# Mutations in a nanobody against a 2Fe-2S domain protein

The target is a 2Fe-2S iron-sulfur cluster binding domain-containing protein.

Target sequence: MGKIIFIEHDDTTHVIEFKVGSSLMQVAVDNAIPGIDGDCGGECACGTCHIIVADEWFEKTGAPGDDEEQMLSMTPERTKTSRLGCQVKTTEAMDGMTVRLPEFQM

Starting nanobody, numbered sequentially rather than by an antibody scheme: QLQLVESGGGLVQAGGSLRLSCTASGSALAMGWFRQGPGKEREFVAVINLIRGSTYYVDSVKGRFTISRDNAKNTLYLQMNSLKSEDTAVYYCAALAFVRGRIEVYWGKGTRVTVSS

The two are predicted to dock like this:
């Protein structure tokens, strides 16, 4: 069991334990982390689970799939390390990973 | 295939107003406006989530631009007030749609807005 560090837009920090295989969206929603929604229940169709992965961690999250890339192209605060949290399944290698949450979710 | 047709661009003096229109040929999950100024990369301007109804704007246009939609005409609008020279750009309408089991983004051809001082 590892830990993900979620940082809100105002720098409020949450250290949350995760079960390998859960998505980053699910980890955040299950722990009532403000600033991330899961309106579509993990489907890549709503864009309300936008997260910004710390630069040094981004390669461990894999690459966005085609549907995710299309959603991200319309996502307001998108950066080069943005992902949809529902599309990032947690692994052992992600223990200690830092993600930031945008100010707004679509 | 979703088709997008923009209109409403033109030449306007600083401080003036324009309203851009974008008519879509079908349903979308979200629609928005992007722009590309001289020598710049294309940047996000505004989006409306057509499921939640929420709207978002880039900071540089907040309070000056308003995105809205006429459902009956399937038309997206961008009301641009208090225009500045840095708003000069080609404005593109974009739509995010679920087509044949896939998420697709469709782009209009763009409409030019020139703000003179």
């Amino acid at each position: 069991m590892g830990k993900i560090i979620f940082i809100e837009h105002d720098d409020t920090t949450h250290v949350i334990e995760f079960k390998v295989g859960s998505s980053l969206m699910q980890v955040a929603v299950d722990n009532a982390i403000p600033g991330i929604d899961g309106d579509c229940g993990g489907e890549c169709a709503c864009g309300t689970c936008h997260i910004i992965v710390a630069d040094e961690w981004f390669e461990k999250t894999g690459a966005p799939g085609d549907d995710e890339e299309q959603m991200l192209s319309m996502t307001p605060e998108r950066t080069k390390t943005s992902r949809l949290g529902c599309q990032v399944k947690t692994t052992e290698a992600m223990d200690g990973m830092t993600v930031r949450l945008p100010e707004f979710q679509m | 295939q979703l088709q997008l047709v923009e209109s409403g661009g033109g030449l306007v003096q600083a401080g003036g107003s324009l309203r851009l229109s974008c008519t879509a040929s079908g349903s979308a999950l979200a629609m928005g406006w992007f722009r590309q100024g001289p020598g710049k990369e294309r940047e996000f301007v505004a989006v409306i989530n057509l499921i939640r109804g929420s709207t978002y704007y880039v900071d540089s246009v907040k309070g000056r631009f308003t995105i809205s939609r006429d459902n009956a005409k399937n038309t997206l609008y961008l009301q641009m007030n208090s225009l500045k020279s840095e708003d000069t750009a080609v404005y593109y309408c974009a739509a995010l749609a679920f087509v044949r089991g896939r998420i697709e983004v469709y782009w209009g051809k763009g409409t030019r807005v020139t703000v003179s001082s």

All structures and binding outcomes here are computed predictions, and none has been measured.

1. The first step is Y56S+V105S. Binder Y56 lies against target P76, F104, Q105 and M106, hydrogen bonding to the Q105 and M106 backbone, while binder V105 rests on target Q70 and M74. Applied to the starting design, our initial reference, the pair is predicted to be binding-neutral. S56 retains only P76, and S105 keeps its backbone bond to Q70 while trading packing for another hydrogen bond there. Neither larger side chain seems essential in this background.

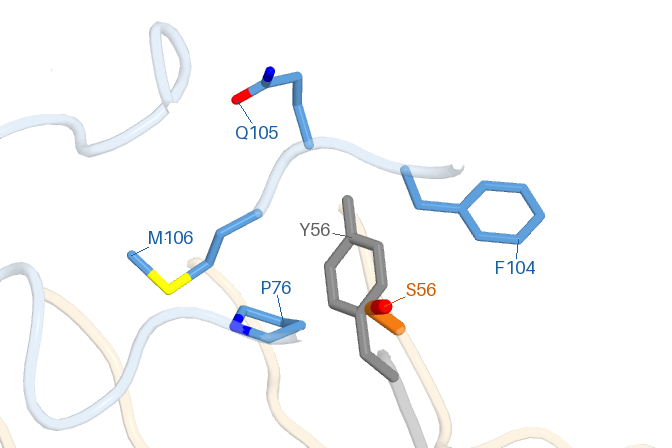
Y56S beside target P76, F104, Q105 and M106, with the old side chain gray, the new one orange and target residues blue. Throughout, dashed lines are the polar contacts of just the one model drawn; the discussion ignores those that don't recur across predictions.

2. In N49V+Y56L, binder N49 only grazes target C46 and M106, and Y56 covers target P76 and the C-terminal tail. With both introduced, predicted affinity holds steady, and the reference stays. V49 meets target F104 and M106, while L56 keeps P76 and F104 without the tyrosine's hydrogen bonds. New hydrophobic contact may roughly pay for the lost polar contact.

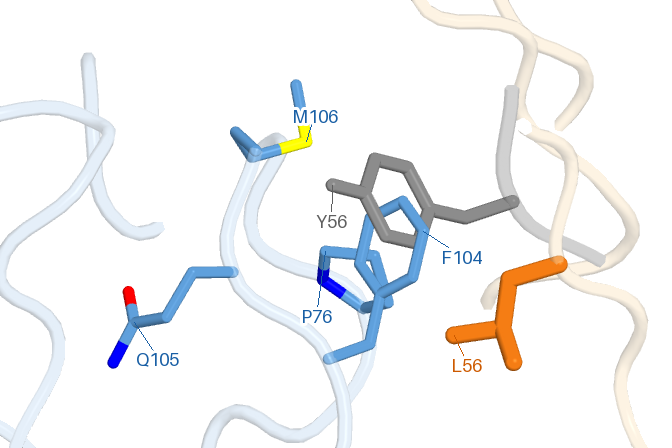
Y56L with target P76, F104, Q105 and M106.

3. The binder is altered by V47I+S54F, where V47 sits on target P76 and S54 lies at the edge of target M106. Its modelled grip is unchanged, so neither mutation is kept. I47 extends to M106, but F54 hardly reaches target F104, and binder R52 loses its hydrogen bond to M106. Small gains and losses probably cancel.

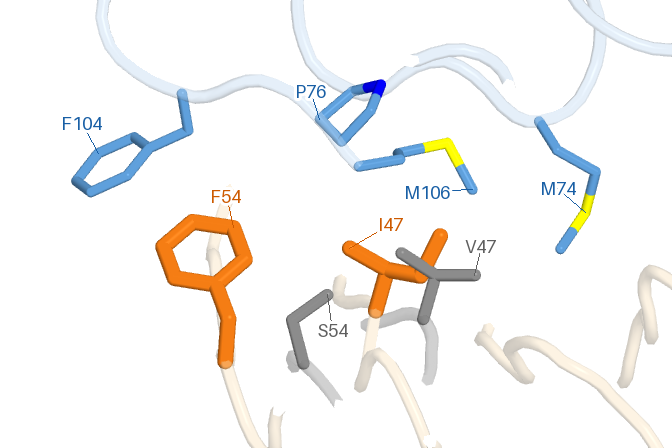
V47I+S54F with target M74, P76, F104 and M106.

4. F98R replaces a phenylalanine in the binder's CDR3 loop that has no persistent target contact. This variant is predicted to outperform the reference and takes its place. R98 hydrogen bonds to the backbone of target C44. As the only mutation, it earns the credit, plausibly because a long, positive donor suits a loop backbone surrounded by acidic residues.

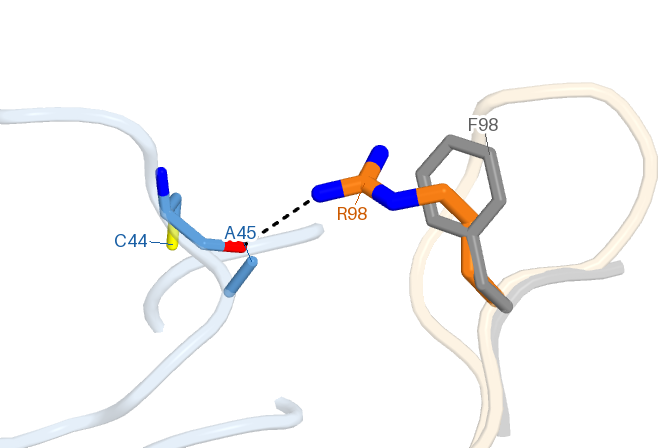
F98R with target C44 and A45.

5. Next is A30F+I103L. Binder A30 scarcely reaches target M74 and M106, while I103 lies along the target helix at D67, Q70 and M71. The computed verdict is improved binding, and both mutations join the reference. F30 settles among target C46, M71, M74 and M106. L103 exchanges Q70 for target C44 and keeps its backbone bond to D67. Elsewhere, binder S54 takes over from Y56 in bonding to the M106 backbone, and binder R98 pairs with D67. Filling a sulfur-rich hollow with an aromatic ring is an attractive explanation, but the step does not separate the two mutations.

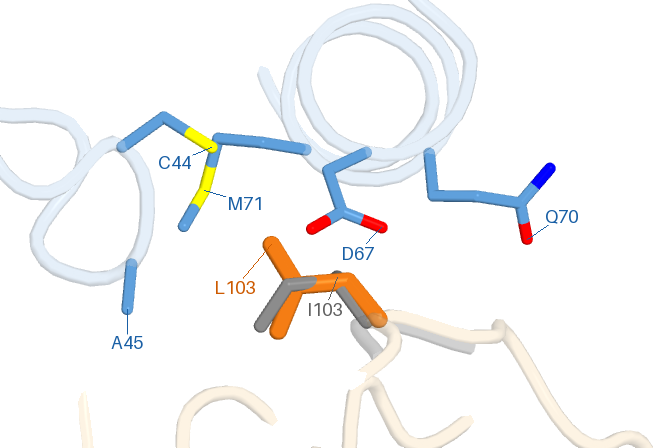
I103L with target C44, A45, D67, Q70 and M71.

6. F30Y+Y56T adds a hydroxyl to the binder ring in that hollow and shortens Y56, which now rests on target P76 and M106. Applied to the reference, the pair is predicted to disfavor binding strongly and is dropped. Y30 hydrogen bonds to the backbone of target C46 but leaves M74, and T56 only brushes P76. Burying a hydroxyl, losing the packing at 56, or the two together could be responsible.

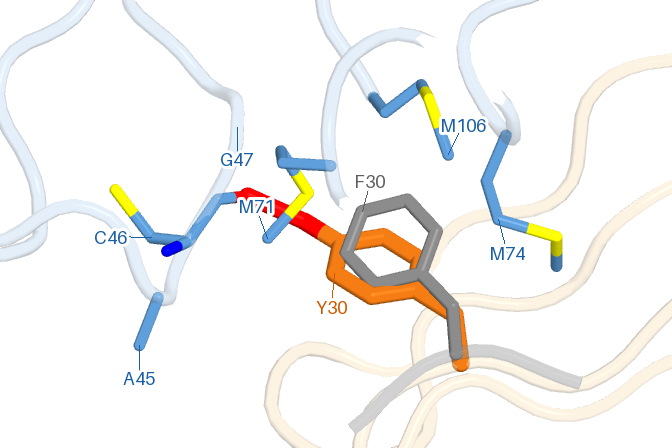
F30Y with target C46, M71, M74 and M106.

7. N49S shortens a binder asparagine that, in the current reference, leans on target M106 and hydrogen bonds to its backbone. With serine introduced, computed affinity stays level, and N49 is retained. S49 largely loses touch with M106, while binder I51 picks up target C46. The asparagine's bond appears dispensable, perhaps because binder R52 and S54 also hold that backbone.

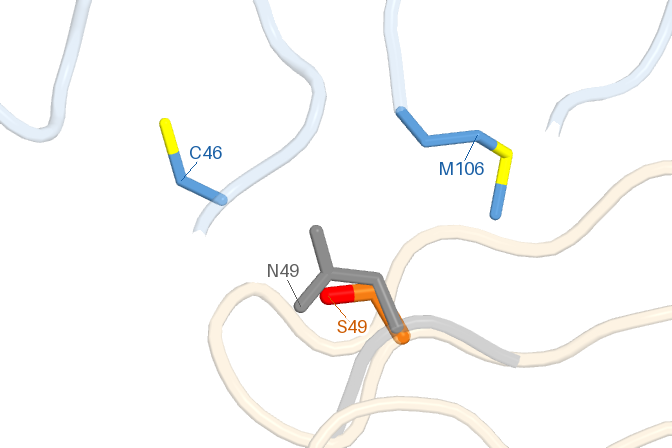
N49S with target C46 and M106.

8. The binder now receives L29Y+F30Y, with L29 just skimming target A45 and F30 lying among C46 and the target methionines. Its predicted grip remains as it was, and the reference stands. Y29 rests on A45, and Y30 hydrogen bonds to the backbone of target C46 and M106. Tyrosine can therefore be accommodated at 30. That casts suspicion on Y56T in step 6, although Y29 might be compensating here.

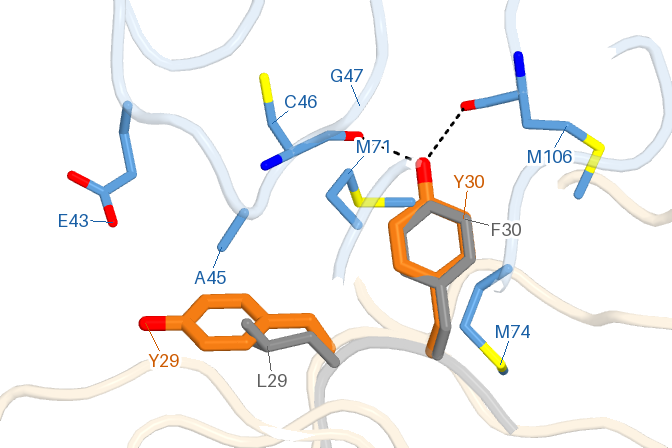
L29Y+F30Y with target A45, C46, M71, M74 and M106.

9. G101D+E104K changes two peripheral CDR3 residues, G101 near target D67 and E104 near target Q70. The variant is predicted to outperform the reference, and both mutations are carried forward. Neither new side chain engages the target appreciably. Binder F44 gains target M74 and T75, while binder R98 loses its D67 salt bridge and L103 its contact with target M71. These contacts do not readily explain the gain; altered loop conformation or longer-range electrostatics may contribute.

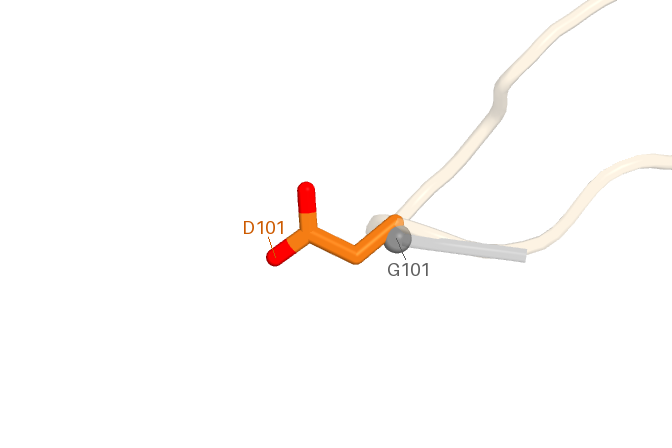
G101D, with no target residue close enough to be drawn.

10. In S54D+Y56H, binder S54 hydrogen bonds to the backbone of target M106, and Y56 lies over target P76 and M106. The modelled verdict is worsened binding, so the pair is set aside. D54 loses the bond, H56 contacts only target F104, and binder N49 also releases the M106 backbone. Since M106 ends the modelled chain, its carboxylate may repel aspartate, though the histidine could share the blame.

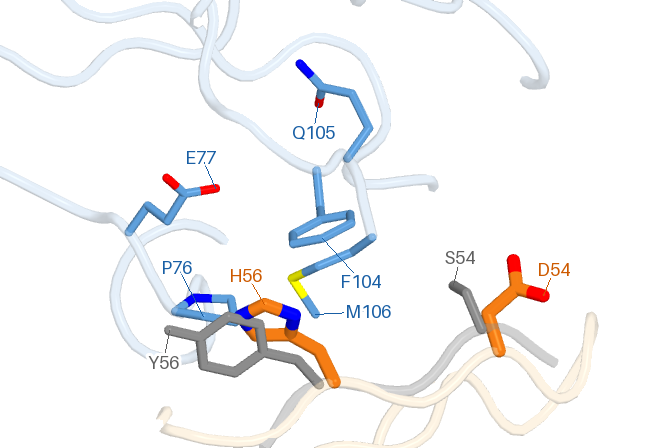
S54D+Y56H with target P76, E77, F104, Q105 and M106.

11. M31Y enlarges a binder residue in marginal contact with target M74. Applied to the reference, it is predicted to disfavor binding and is not kept. Y31 engages M74 no better, and binder F44 loses target M74 and T75. The effect is probably indirect, with the ring perhaps disturbing the nanobody's own packing.

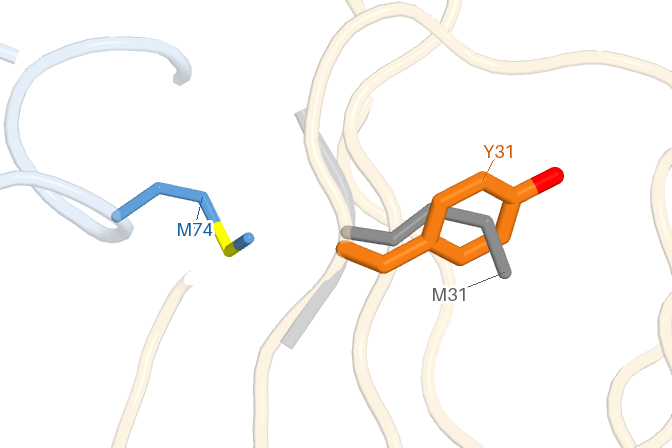
M31Y with target M74.

12. R102H removes a binder arginine that forms salt bridges with target D66 and D67. With histidine in place, predicted affinity holds steady, and the reference keeps R102. H102 hardly reaches D67, so the bridges vanish at no evident cost. They may be exposed enough that water competes effectively for the charges.

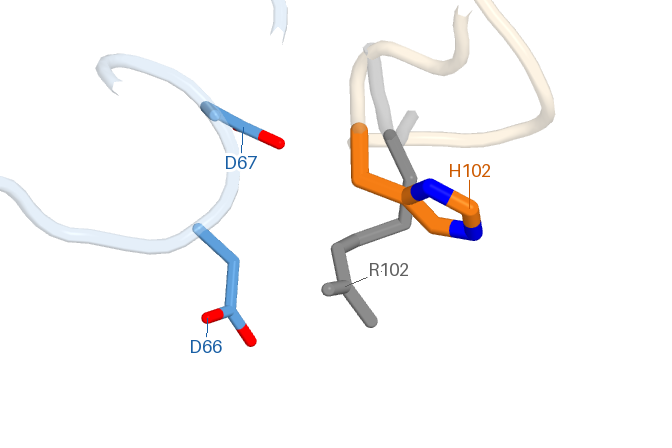
R102H with target D66 and D67.

13. The binder is altered by R98K, at an arginine that now pairs with target E43. Its computed grip is much the same, and R98 stays. K98 finds no lasting partner, suggesting that positive charge near this acidic surface matters more than a particular bond. Binder F44 again loses target M74 and T75, so that loss alone is unlikely to explain step 11.

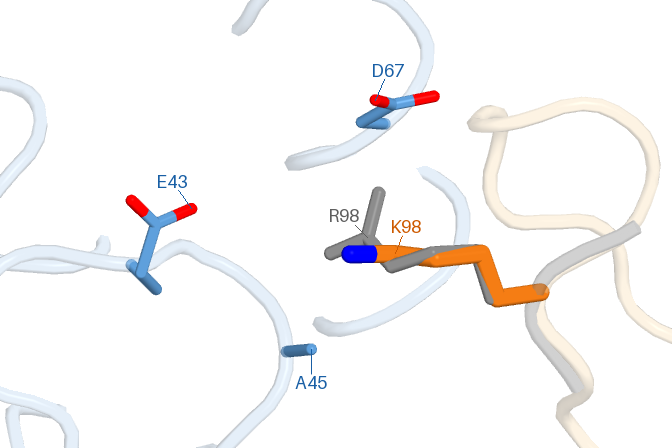
R98K with target E43, A45 and D67.

14. F30K replaces the binder ring that currently contacts target C46, M71 and M106. The variant is predicted to perform like the reference, which is retained. K30 lies along target M71 and M74, while binder N49, R52 and R98 gain polar contacts with target C46, Q105 and D67, respectively. Lysine's aliphatic stem may stand in for part of the ring, with those contacts making up the rest.

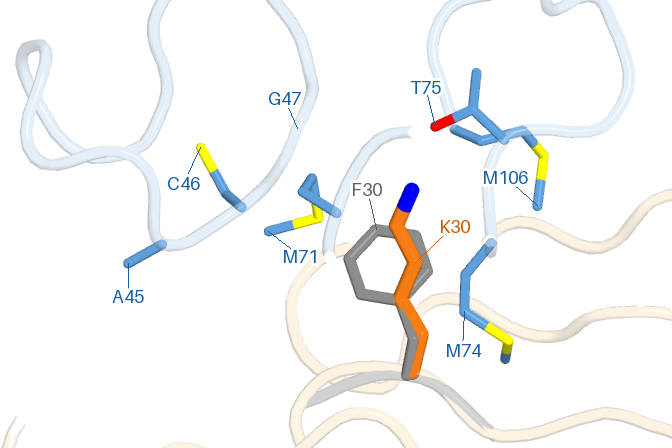
F30K with target C46, M71, M74 and M106.

15. L29S trims a binder leucine at the fringe of target A45. The predicted verdict is steady binding, and L29 remains. S29 is just as peripheral, and binder R98 regains its bridge to target D67. Together with step 8, this suggests that position 29 contributes little.

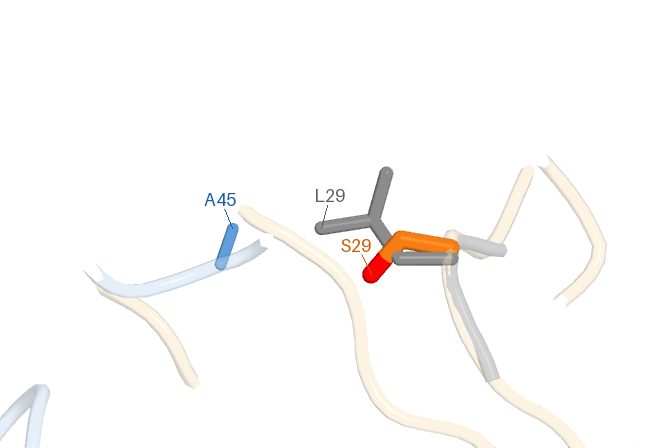
L29S with target A45.

16. D101N neutralizes a binder aspartate that only just approaches target D67. Applied to the reference, it is binding-neutral in the model and is not adopted. N101 is equally detached, and binder F44 slips off target M74 and T75. The negative charge at 101 is thus unlikely to be what helps in step 9.

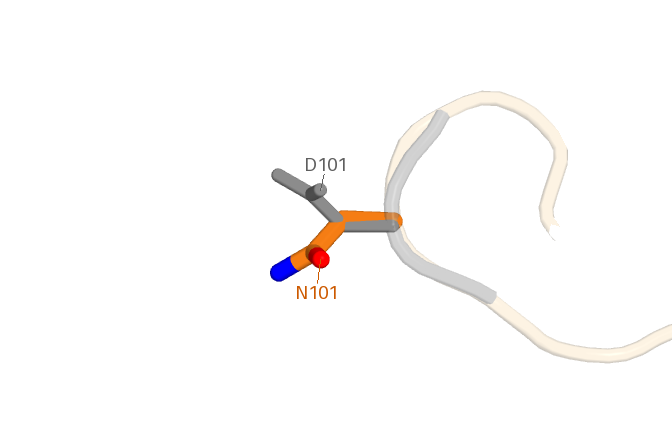
D101N, with no target residue near enough to show.

17. R52Q+R98I removes two binder arginines. R52 bridges target D37 and D39, lies against T48 and M106, and hydrogen bonds to the M106 backbone, while R98 pairs with target E43. With both mutations introduced, predicted affinity falls sharply, and they are discarded. Q52 merely grazes M106, I98 has no stable partner, and binder V47 loses target P76. Stripping positive charge from opposite the acidic loop is the likely cause.

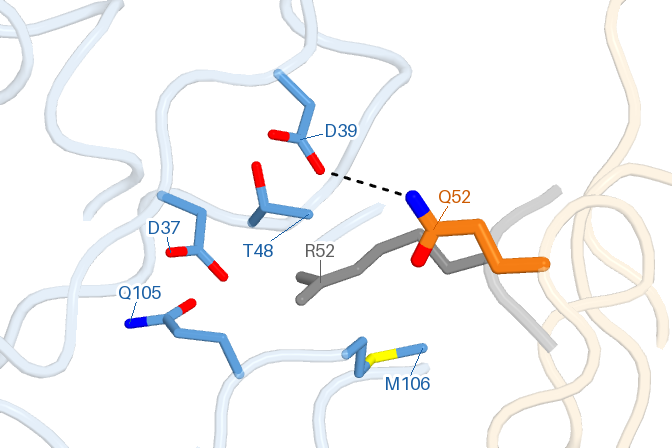
R52Q with target D37, D39, T48, Q105 and M106.

18. The binder is altered by R52Q+K104H, changing the arginine at target D37 and D39 along with a lysine on the margin of target Q70. Its modelled grip loosens, and the reference holds. Q52 again forfeits the salt bridges, and binder N49 loses its bond to target M106. R52Q is common to both losses, which implicates it without isolating it. The milder drop here may reflect the retention of binder R98.

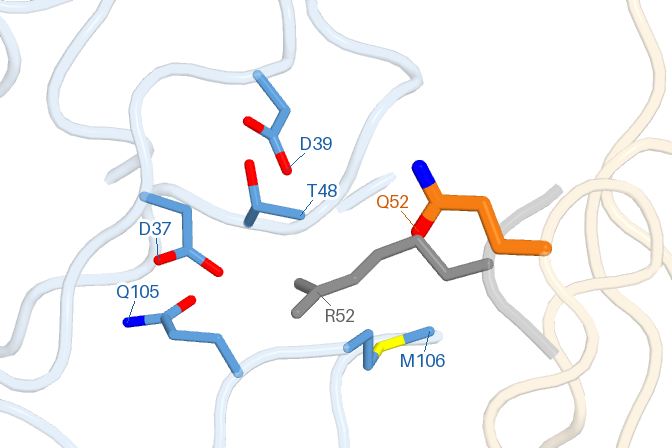
R52Q beside target D37, D39, T48, Q105 and M106.

19. In G32M+L103N, binder G32 scarcely meets target M74, while L103 nestles against target C44, A45 and D67. The variant is predicted to underperform the reference by a wide margin and is rejected. M32 now contacts M74, and N103 hydrogen bonds to the C44 and D67 backbone, but the leucine's packing is gone. Binder F44 and V47 also lose contacts along target M74 to P76. Methionine may crowd a site sized for glycine, or asparagine may cost more to desolvate than its bonds return.

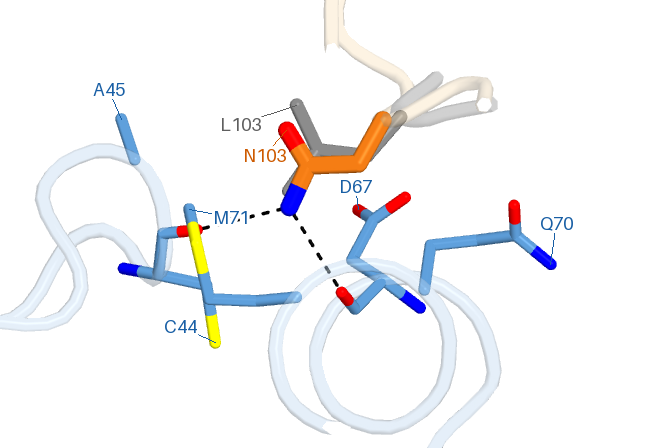
L103N with target C44, A45, D67, Q70 and M71.

The best design is the reference set in step 9, carrying A30F+F98R+G101D+I103L+E104K. It is predicted to bind far better than the start, with moderate confidence in the modelled interface.

Final sequence: QLQLVESGGGLVQAGGSLRLSCTASGSALFMGWFRQGPGKEREFVAVINLIRGSTYYVDSVKGRFTISRDNAKNTLYLQMNSLKSEDTAVYYCAALARVRDRLKVYWGKGTRVTVSS

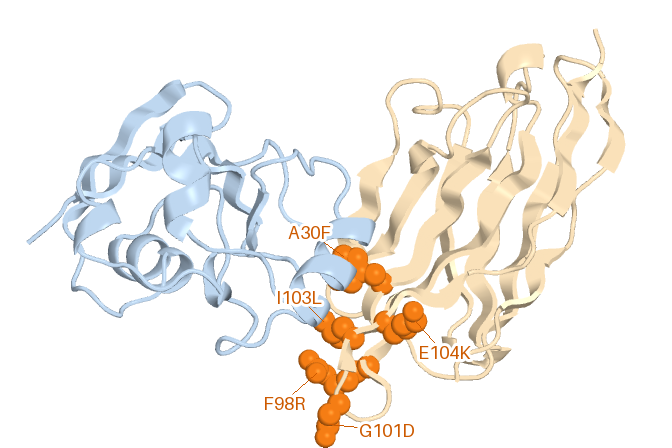
The final complex, with the target pale blue, the binder pale orange and side chains that differ from the start as orange spheres.

The predictions favor a binder that covers the target's methionine-rich patch and presents positive charge to the neighboring acidic loop. Arginine is preferred at binder 52, facing target D37 and D39, and either arginine or lysine serves at binder 98. The salt bridges from binder R102 appear optional.

For packing, the predictions favor a large side chain at binder 30, where phenylalanine and lysine fare alike, together with leucine at 103. Binder F34, F44, V47, A94, L96 and V105 complete the hydrophobic cover over target Q70 to P76, while binder N49, S54 and Y56 gather around target M106. The binder pair D101 and K104 is favored for unclear reasons, with asparagine equally acceptable at 101.

The changes to avoid in the binder are tyrosine at 31 and, on the evidence of paired mutations only, loss of R52, F30Y+Y56T, S54D+Y56H and G32M+L103N.